The target was large ribosomal subunit protein uL29 from Phycisphaerales.

Target sequence: MKASEIKKLSDDQIAAEIKTTRRQIFDLRSQAVTEKLENPGQKSVLRRDVARLLTEKRQRDIAAKGA

Starting antibody Fv, numbered sequentially along each chain: VH: QVQLVQSGAEVKKPGSSVKVSCKASGGTFSSYLLSWVRQAPGQGLEWMGWIIAIRKKENYAQKFQGRVIITADESSNTAYMELNSLKSEDTAVYYCAKSLGVVMLLSLKRSHVALGIWGQGTMVTVSS VL: DIVLTQTPLSLPVSLGDQASISCRSSQSVVDSDGNTYLHWYLQKPGQSPKLLIYKTSKRASGVPDRFSGSGSGTDFTLKISRVEAEDLGVYFCSQADQDVRITFGAGTKLELK

Structure prediction before any mutation:
């Protein structure tokens, strides 16, 4: 997910996206326990997406305090 | 192991609707892409659409846009495909199939949509 | 939509033969990350399709090593090094585009001479 796409999201959408993406990462780990892990690169992409979302959320939290 | 079990065969009249169910056991489908694919007798595979239940997002093949509705009930771990205004050319076996890995919505470009687990199929016959 | 053209449509073989099936896409299926998203399915008579090869060359769980996939850009090949009776059926290639719209090739029937 590109930063420009994340900046278009509302604060509520960012929070929901973080929660949903974390659940998807958990589901991949659960399947990996029961099945051969065939898509290890997907975890890395999802973790990167979470990191980008958290960075944007932090930037908005800082801007809100400075206002 | 995840298994997909579909509802039984149906015989329908032209102009009616059909709703086929697809229940997952041994795992969930909500974070994965669940696709519906049909096969007319003696023909190839035709993608109809998919759902990603956790994100409440659907996509449909252009041919079926406006006639097909794909839904999911996460509490029963069941997906549904409803096809309206049935015609004789809709006679086919209808399959549900689950992707190998989770689909990253915002990284959709050339996504990893290999359909790893398939249901047993549901024969829908449309005749007068 | 990306069109997948399979050749041949019918491939008669004897058991023990090497078989080769081609799939050509109307557009590149190689992502900007260098990954290719072309998949192969086998449908035996009276059965659901089963995933055989994903991402061009990766064998799905339980698929024997006599099956191999290769290709890049728009041209892809499935090879069976030594055909066995259990390999008979219809082979489909498949891809998903940037909107995750899925298409299939028309199929190649692998059958005994």
């Amino acid at each position: 997910m590109k930063a420009s796409e994340i900046k278009k999201l509302s604060d509520d959408q960012i929070a929901a996206e973080i929660k949903t993406t974390r659940r998807q990462i958990f589901d991949l780990r659960s399947q990996a326990v029961t099945e051969k892990l065939e898509n290890p690169g997907q975890k890395s992409v999802l973790r990167r997406d979470v990191a980008r979302l958290l960075t944007e959320k932090r930037q908005r939290d800082i801007a809100a305090k400075g206002a | 192991q995840v298994q997909l079990v579909q509802s039984g065969a149906e015989v329908k009249k032209p102009g009616s609707s059909v709703k086929v169910s697809c229940k997952a056991s041994g795992g969930t489908f909500s974070s994965y892409l669940l696709s519906w694919v049909r096969q007319a007798p003696g023909q190839g595979l035709e993608w109809m659409g998919w759902i990603i239940a956790i994100r409440k997002k659907e996509n449909y093949a252009q041919k079926f846009q406006g006639r097909v509705i794909i839904t999911a009930d996460e509490s029963s771990n069941t997906a549904y495909m409803e096809l309206n205004s049935l015609k004789s050319e809709d006679t086919a076996v209808y399959y549900c199939a689950k992707s190998l890995g989770v689909v990253m919505l915002l990284s959709l470009k050339r996504s990893h949509v290999a359909l790893g687990i398939w249901g047993q199929g549901t024969m829908v016959t449309v005749s007068s | 939509d990306i069109v997948l053209t399979q050749t041949p449509l019918s491939l008669p073989v004897s058991l023990g033969d090497q078989a080769s099936i081609s799939c050509r896409s109307s557009q590149s299926v190689v992502d900007s990350d260098g990954n290719t998203y072309l998949h192969w399915y086998l449908q035996k008579p009276g059965q659901s399709p089963k995933l055989l090869i994903y991402k061009t060359s990766k064998r799905a769980s339980g698929v024997p090593d006599r099956f191999s996939g290769s290709g890049s850009g728009t041209d892809f090949t499935l090879k069976i090094s030594r055909v066995e009776a259990e390999d008979l059926g219809v082979y489909f290639c498949s891809q998903a585009d940037q909107d995750v719209r899925i298409t299939f090739g028309a199929g190649t029937k692998l059958e005994l001479k």

All structures and binding outcomes described here were computed, not measured.

## Variant 1

In heavy S31A+G101Y+L106R, the outgoing Ser31 had contacted target Gln24 and hydrogen-bonded to Asp27. Heavy Gly101 had grazed target Asn39 and Gln42, and heavy Leu106 had rested against target Met1. The predicted verdict was impaired binding, so the starting design stayed. No reliable complex emerged to show which change was responsible.

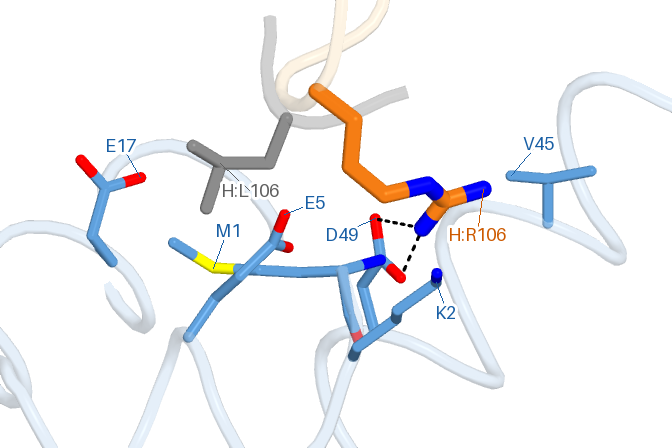
Heavy L106R, with the old side chain gray, the new one orange, and target residues including Met1 and Asp49 blue. In every panel, a dashed line is a polar contact in that particular model; the description keeps to bonds found in a majority of the models.

## Variant 2

Heavy R55Y+M104Y+L105I replaced Arg55, which had formed a salt bridge with target Glu17, touched Thr20 and hydrogen-bonded to Gln24. Heavy Met104 had covered target Gln42, Val45 and Leu46, while heavy Leu105 had no consistent partner. Predicted binding went up, and all three changes were kept.

Heavy Tyr55 lost the salt bridge but lay against target Thr20 and Gln24, retaining the hydrogen bond. Heavy Ile105 grazed target Glu17, and heavy Ser31 lost its bond to target Asp27. Heavy Tyr104 covered the same helical patch as methionine. Its broad ring may have suited that partly hydrophobic surface, although no change was tested alone.

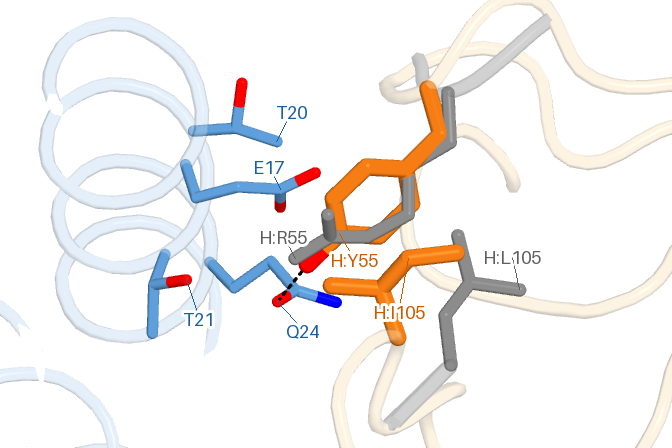
Heavy R55Y+L105I beside target Glu17, Thr20 and Gln24.

## Variant 3

Heavy G101R added a long, positive side chain where glycine had brushed target Asn39 and Gln42. It behaved as an improved binder in the predictions and was carried forward.

The arginine itself only grazed target Asn39. Elsewhere, heavy Val2 met target Glu35, heavy Ser31 regained target Gln24, and heavy Tyr32 hydrogen-bonded to target Gln31, while heavy Val102 released target Gln42. Replacing a flexible glycine may have helped indirectly by reshaping CDR-H3, the third heavy-chain binding loop.

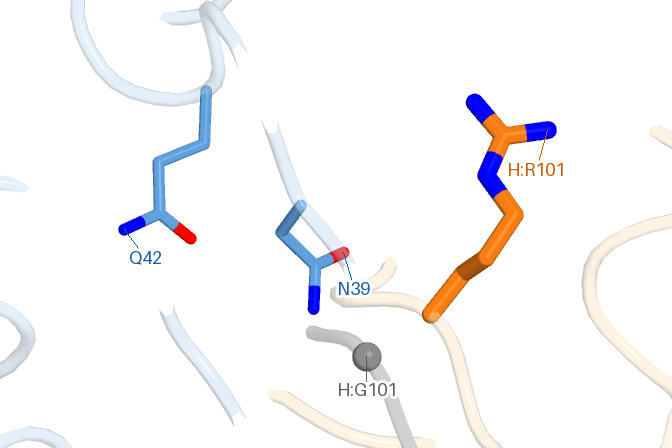
Heavy G101R beside target Asn39 and Gln42.

## Variant 4

Heavy R101G+V102I+K109P removed that arginine and altered Val102, which had touched target Leu28 and Asn39, bonding to the latter through its backbone. Heavy Lys109 had no lasting contact. Predicted affinity fell sharply, and the changes were dropped. Without a dependable structure, disruption of the loop by glycine or proline remained only a possibility.

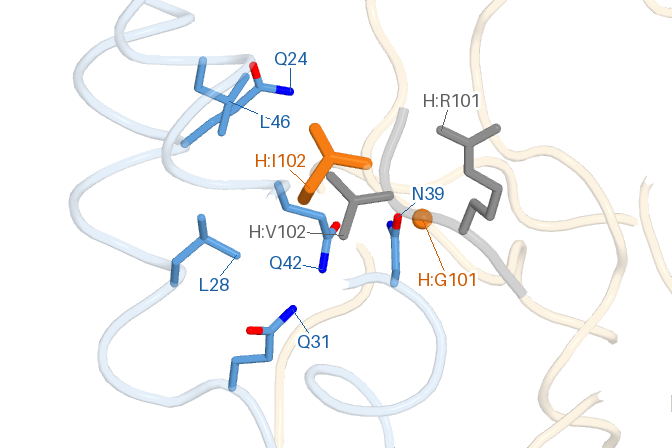
Heavy R101G+V102I near target Leu28, Asn39 and Gln42.

## Variant 5

Heavy V102P+Y104K came with light Q98S. Heavy Val102 had contacted target Leu28 and Asn39, heavy Tyr104 had covered the patch around target Val45, and light Gln98 had no regular partner. The combination was predicted to make a much poorer binder and was discarded.

The antibody shifted, bringing heavy Pro102 to target Arg23 and Gln24, and heavy Lys104 into a salt bridge with target Asp49. Proline restricts the backbone and lysine lacks a flat packing face, so either could have unsettled the earlier fit.

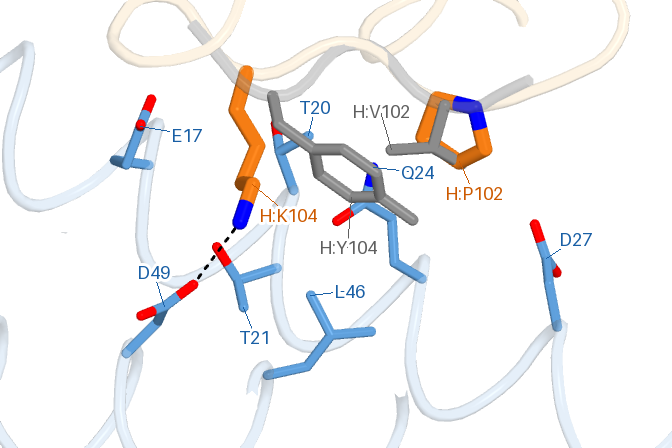
Heavy V102P+Y104K near target Gln24 and Asp49, with the old binder overlaid on the new pose.

## Variant 6

Before heavy S31T+I105W+L106Y, heavy Ser31 had touched target Gln24, heavy Ile105 had grazed target Glu17, and heavy Leu106 had nestled against target Met1, Asp49 and Leu53. Against the best design so far, this variant ranked lower for predicted binding and was set aside.

The complex rearranged, with heavy Tyr106 now against target Gln13, Ala16 and Glu17, and heavy Val2 and Tyr32 losing target Glu35. The bulkier side chains may not have fitted the previous arrangement.

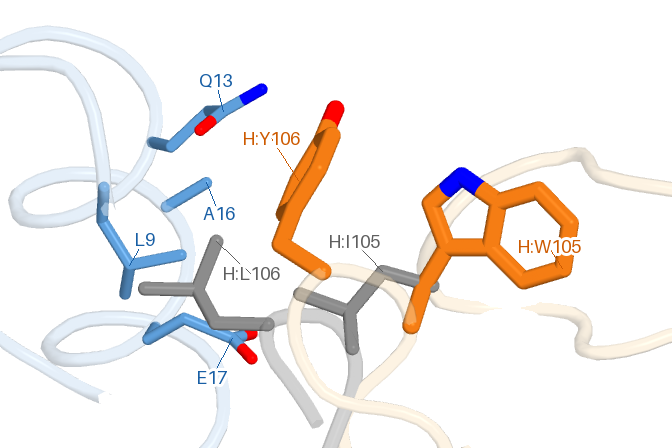
Heavy I105W+L106Y near target Gln13, Ala16 and Glu17, with the old binder overlaid on the new pose.

## Variant 7

Heavy S31N enlarged the serine lying against target Gln24. The computed verdict was severe impairment of binding, so serine stayed. No trustworthy complex was obtained, but this single change suggested little room for a larger side chain.

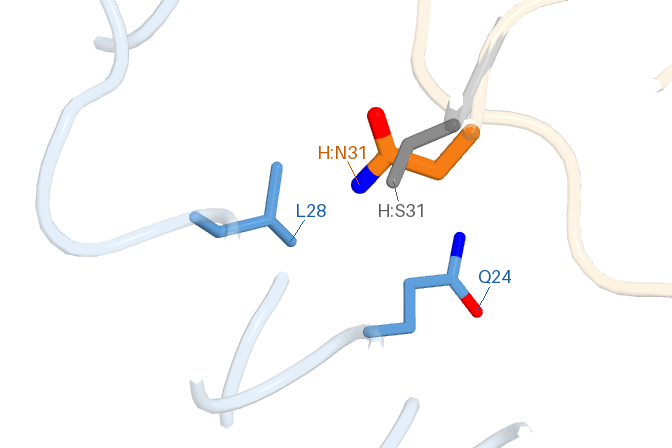
Heavy S31N, placed on the earlier pose, near target Gln24 and Leu28.

## Variant 8

Heavy L34F+V102I was combined with light V100L. Of the replaced residues, only heavy Val102 had consistently touched the target, at Leu28 and Asn39. Predicted binding rose greatly, making this the best design so far.

Heavy Ile102 kept the packing and backbone bond with target Asn39, although heavy Leu100 lost its own bond there. Heavy Thr28 gained target Ser30, Gln31 and Glu35. Heavy Phe34 and light Leu100 made no steady target contact but might have adjusted the loops from within. The credit could not be divided among the three.

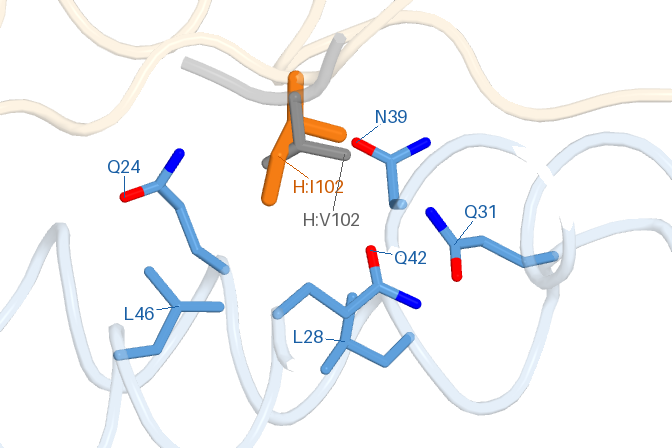
Heavy V102I near target Leu28, Asn39 and Gln42.

## Variant 9

Heavy I105L restored leucine where isoleucine now packed against target Glu17. The variant behaved as a badly compromised binder in the modelling and was rejected. It had no convincing bound structure. Isoleucine branches closer to the backbone, which may have helped shape this version of the loop.

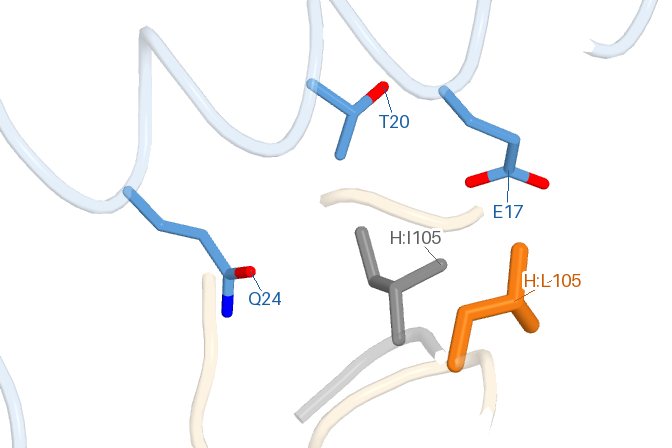
Heavy I105L, placed on the earlier pose, near target Glu17, Thr20 and Gln24.

## Variant 10

Heavy A53P+I105L+S107T again replaced the isoleucine against target Glu17. Heavy Ala53 had no stable partner, and heavy Ser107 had skimmed target Met1. Predicted affinity dropped steeply, and nothing was kept.

Heavy Leu105 touched target Gln13 and made a backbone bond to Glu17, but heavy Arg101 lost target Pro40 and heavy Leu106 lost target Leu53. Given the previous result, I105L alone could have explained the decline.

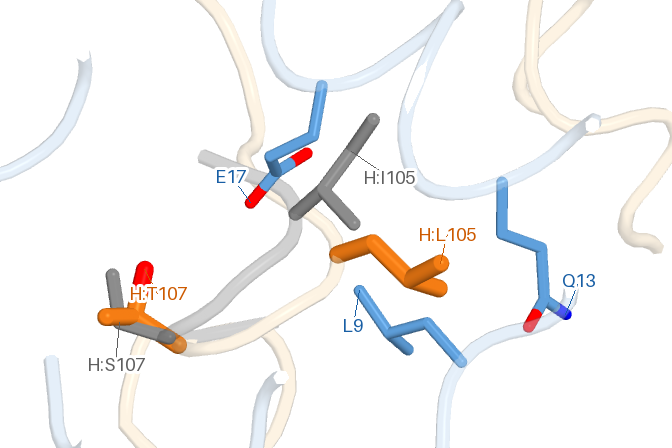
Heavy I105L+S107T near target Gln13 and Glu17, with the old binder overlaid on the new pose.

## Variant 11

Heavy I102T altered the residue that held target Asn39 through packing and a backbone bond. It was predicted to leave a far poorer binder, so isoleucine remained. The complex could not be modelled reliably. Threonine is similarly branched but smaller and polar, suggesting that hydrophobic bulk mattered here.

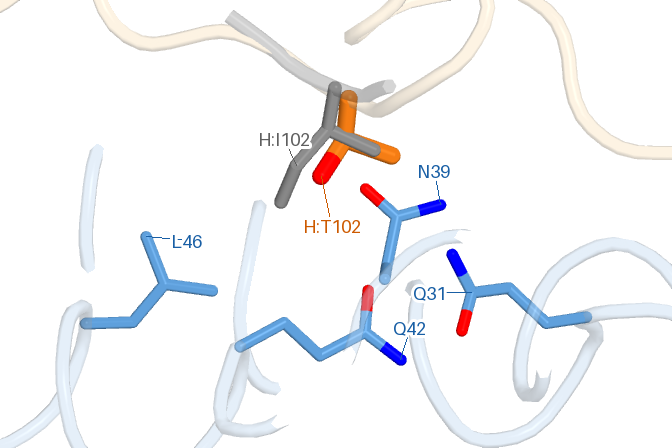
Heavy I102T, placed on the earlier pose, near target Asn39, Gln42 and Leu46.

## Variant 12

In heavy G27R+Y55E+L100G, the original Gly27 had brushed target Ala32 and Glu35. Heavy Tyr55 had grazed target Glu17, and heavy Leu100 had leaned on target Glu38. Compared with the best design so far, the variant ranked far lower for predicted binding and was dropped.

Heavy Arg27 reached target Ser30, but heavy Glu55 sat near the like charge of target Glu17, and heavy Gly100 scarcely met target Glu38. Repulsion and lost packing probably both contributed.

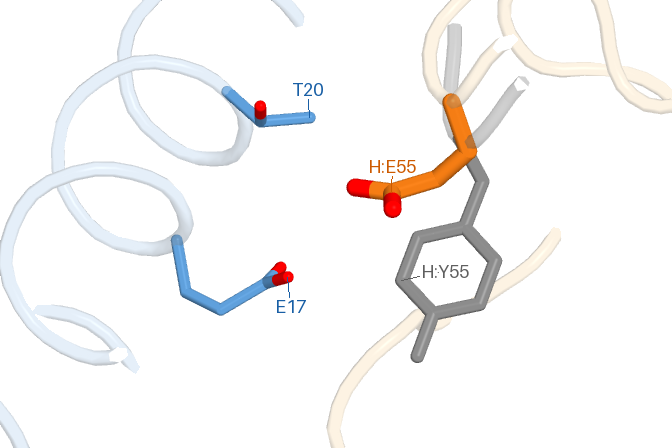
Heavy Y55E beside target Glu17 and Thr20.

## Variant 13

Heavy V103S replaced a valine whose backbone hydrogen-bonded to target Gln24. The predicted verdict was essentially unchanged binding, and valine was retained. Serine made the same bond, presumably because that interaction depended little on the side chain.

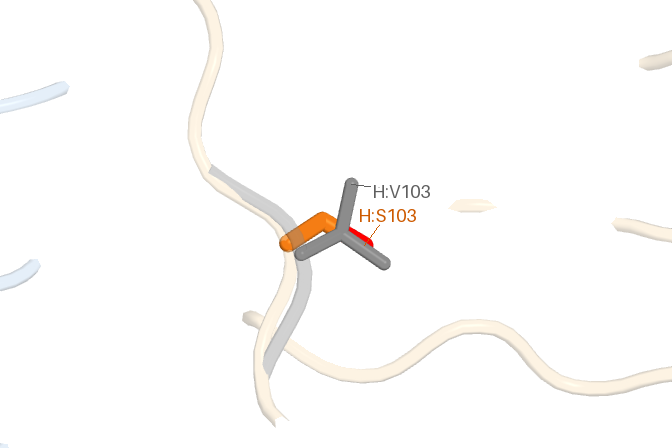
Heavy V103S, with no target residue close enough to be drawn.

## Variant 14

Heavy Y32I+Y55S+L100F removed Tyr32, which had touched target Glu35 and hydrogen-bonded to Asn39. Heavy Tyr55 had skimmed target Glu17, and heavy Leu100 had contacted target Glu38. Computed binding went down sharply, and the variant was discarded. No credible complex emerged, though losing the ring and hydroxyl of heavy Tyr32 was one plausible cause.

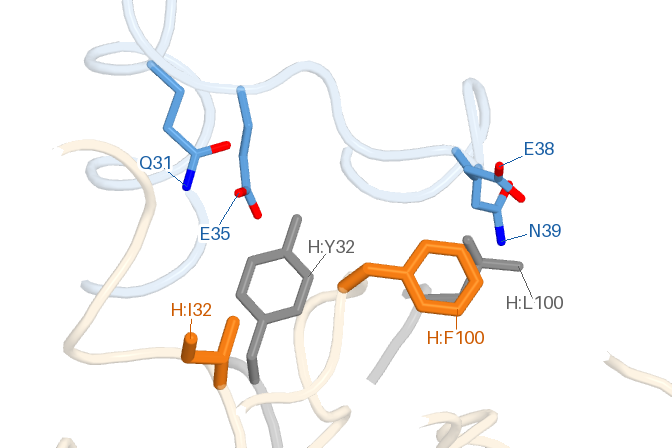
Heavy Y32I+L100F near target Glu35, Glu38 and Asn39.

## Variant 15

Heavy K98R+Y104T+L106F altered Lys98, the salt-bridge partner of target Glu35. Heavy Tyr104 and Leu106 had lined the target helix running through Gln42 and Leu53, with the leucine also holding target Met1. In the predictions, this behaved as a severely weakened binder and was not kept. Its placement was uncertain, and any of the three new shapes might have spoiled the fit.

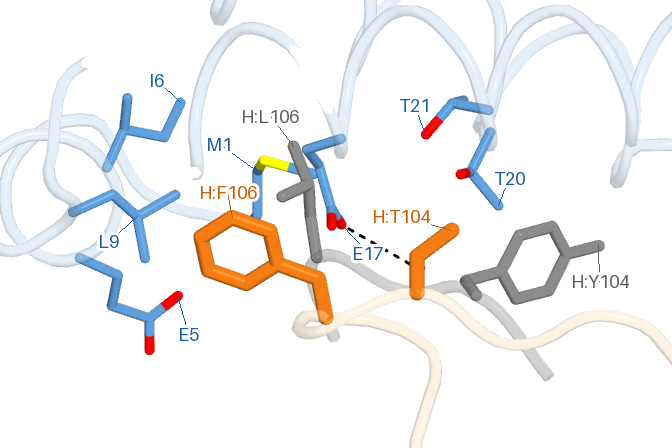
Heavy Y104T+L106F with target residues including Met1, Glu5 and Glu17.

## Variant 16

Before heavy G26R+S30K+L100F, heavy Gly26 had grazed target Ala32, heavy Ser30 had hydrogen-bonded to target Arg23, and heavy Leu100 had touched target Glu38. Predicted affinity fell substantially, so the changes were rejected.

Heavy Lys30 formed a salt bridge with target Asp27 but also approached the positive target Arg23, which may have offset the gain. Heavy Phe100 kept its partner, whereas heavy Arg101 lost target Pro40 and heavy Leu106 lost its backbone bond to target Met1.

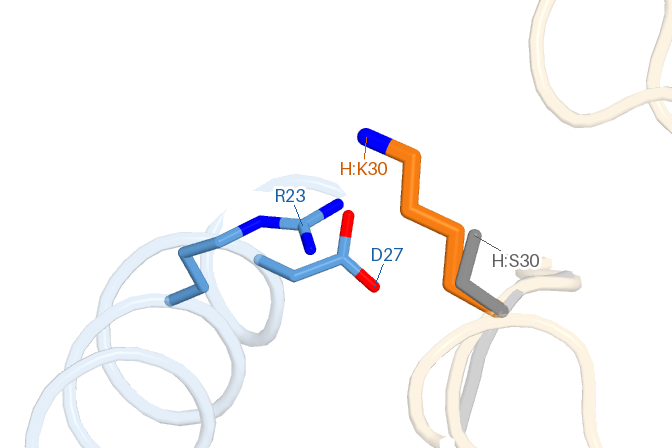
Heavy S30K beside target Arg23 and Asp27.

## Variant 17

Heavy S31D+Y104P+G116D replaced the serine bonded to target Gln24, the tyrosine covering target Gln42, Val45 and Leu46, and a glycine without steady contacts. It was predicted to leave a much weaker binder and was dropped. No reliable structure explained the loss, but it echoed earlier setbacks involving replacement of heavy Ser31 or Tyr104.

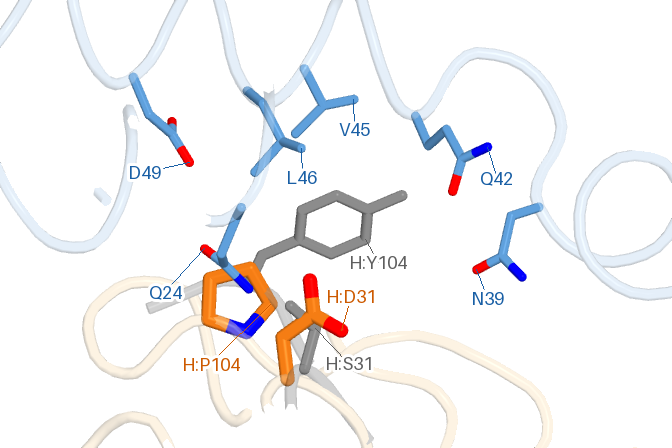
Heavy S31D+Y104P, placed on the earlier pose, near target Gln24, Gln42, Val45 and Leu46.

## What the predictions favored

The best design overall was variant 8, carrying heavy L34F+R55Y+G101R+V102I+M104Y+L105I and light V100L. It was predicted to bind far better than the start, with a confidently modelled interface.

Final sequence: VH: QVQLVQSGAEVKKPGSSVKVSCKASGGTFSSYLFSWVRQAPGQGLEWMGWIIAIYKKENYAQKFQGRVIITADESSNTAYMELNSLKSEDTAVYYCAKSLRIVYILSLKRSHVALGIWGQGTMVTVSS VL: DIVLTQTPLSLPVSLGDQASISCRSSQSVVDSDGNTYLHWYLQKPGQSPKLLIYKTSKRASGVPDRFSGSGSGTDFTLKISRVEAEDLGVYFCSQADQDLRITFGAGTKLELK

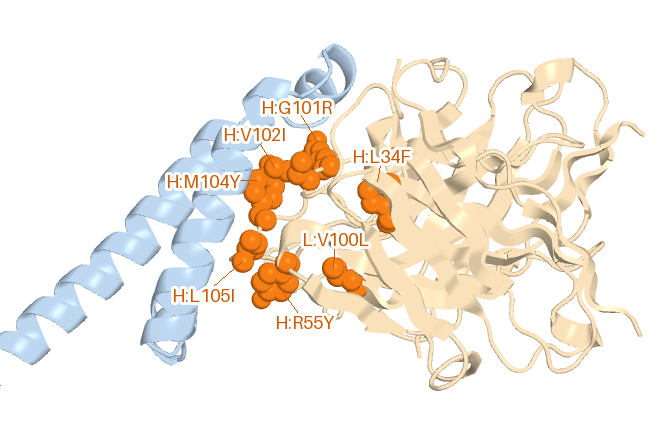
The final complex, with the target pale blue, the binder pale orange and side chains that differ from the start as orange spheres.

The predictions favored an interface carried by the heavy chain. In CDR-H3, that meant aromatic Tyr104 against target Gln42, Val45 and Leu46, and aliphatic heavy Leu106 against target Met1, Asp49 and Leu53, although neither position was varied alone. Single changes supported heavy Arg101 over glycine and hydrophobic heavy Ile102 over threonine, both beside target Asn39, and heavy Ile105 over leucine beside target Glu17. Heavy position 103 bonded through its backbone and accepted valine or serine.

Around this core, the models favored small polar residues, with heavy Ser30 and Ser31 bonding to target Arg23 and Gln24. Heavy Thr28, Tyr32 and positive Lys98 gathered around target Glu35, while heavy Leu100 covered target Glu38.

The predictions argued against enlarging heavy Ser31. Less directly, they disfavored negative charge near target Glu17, positive charge near target Arg23, and prolines in CDR-H3. A new salt bridge did not ensure better predicted binding when established contacts were lost alongside it.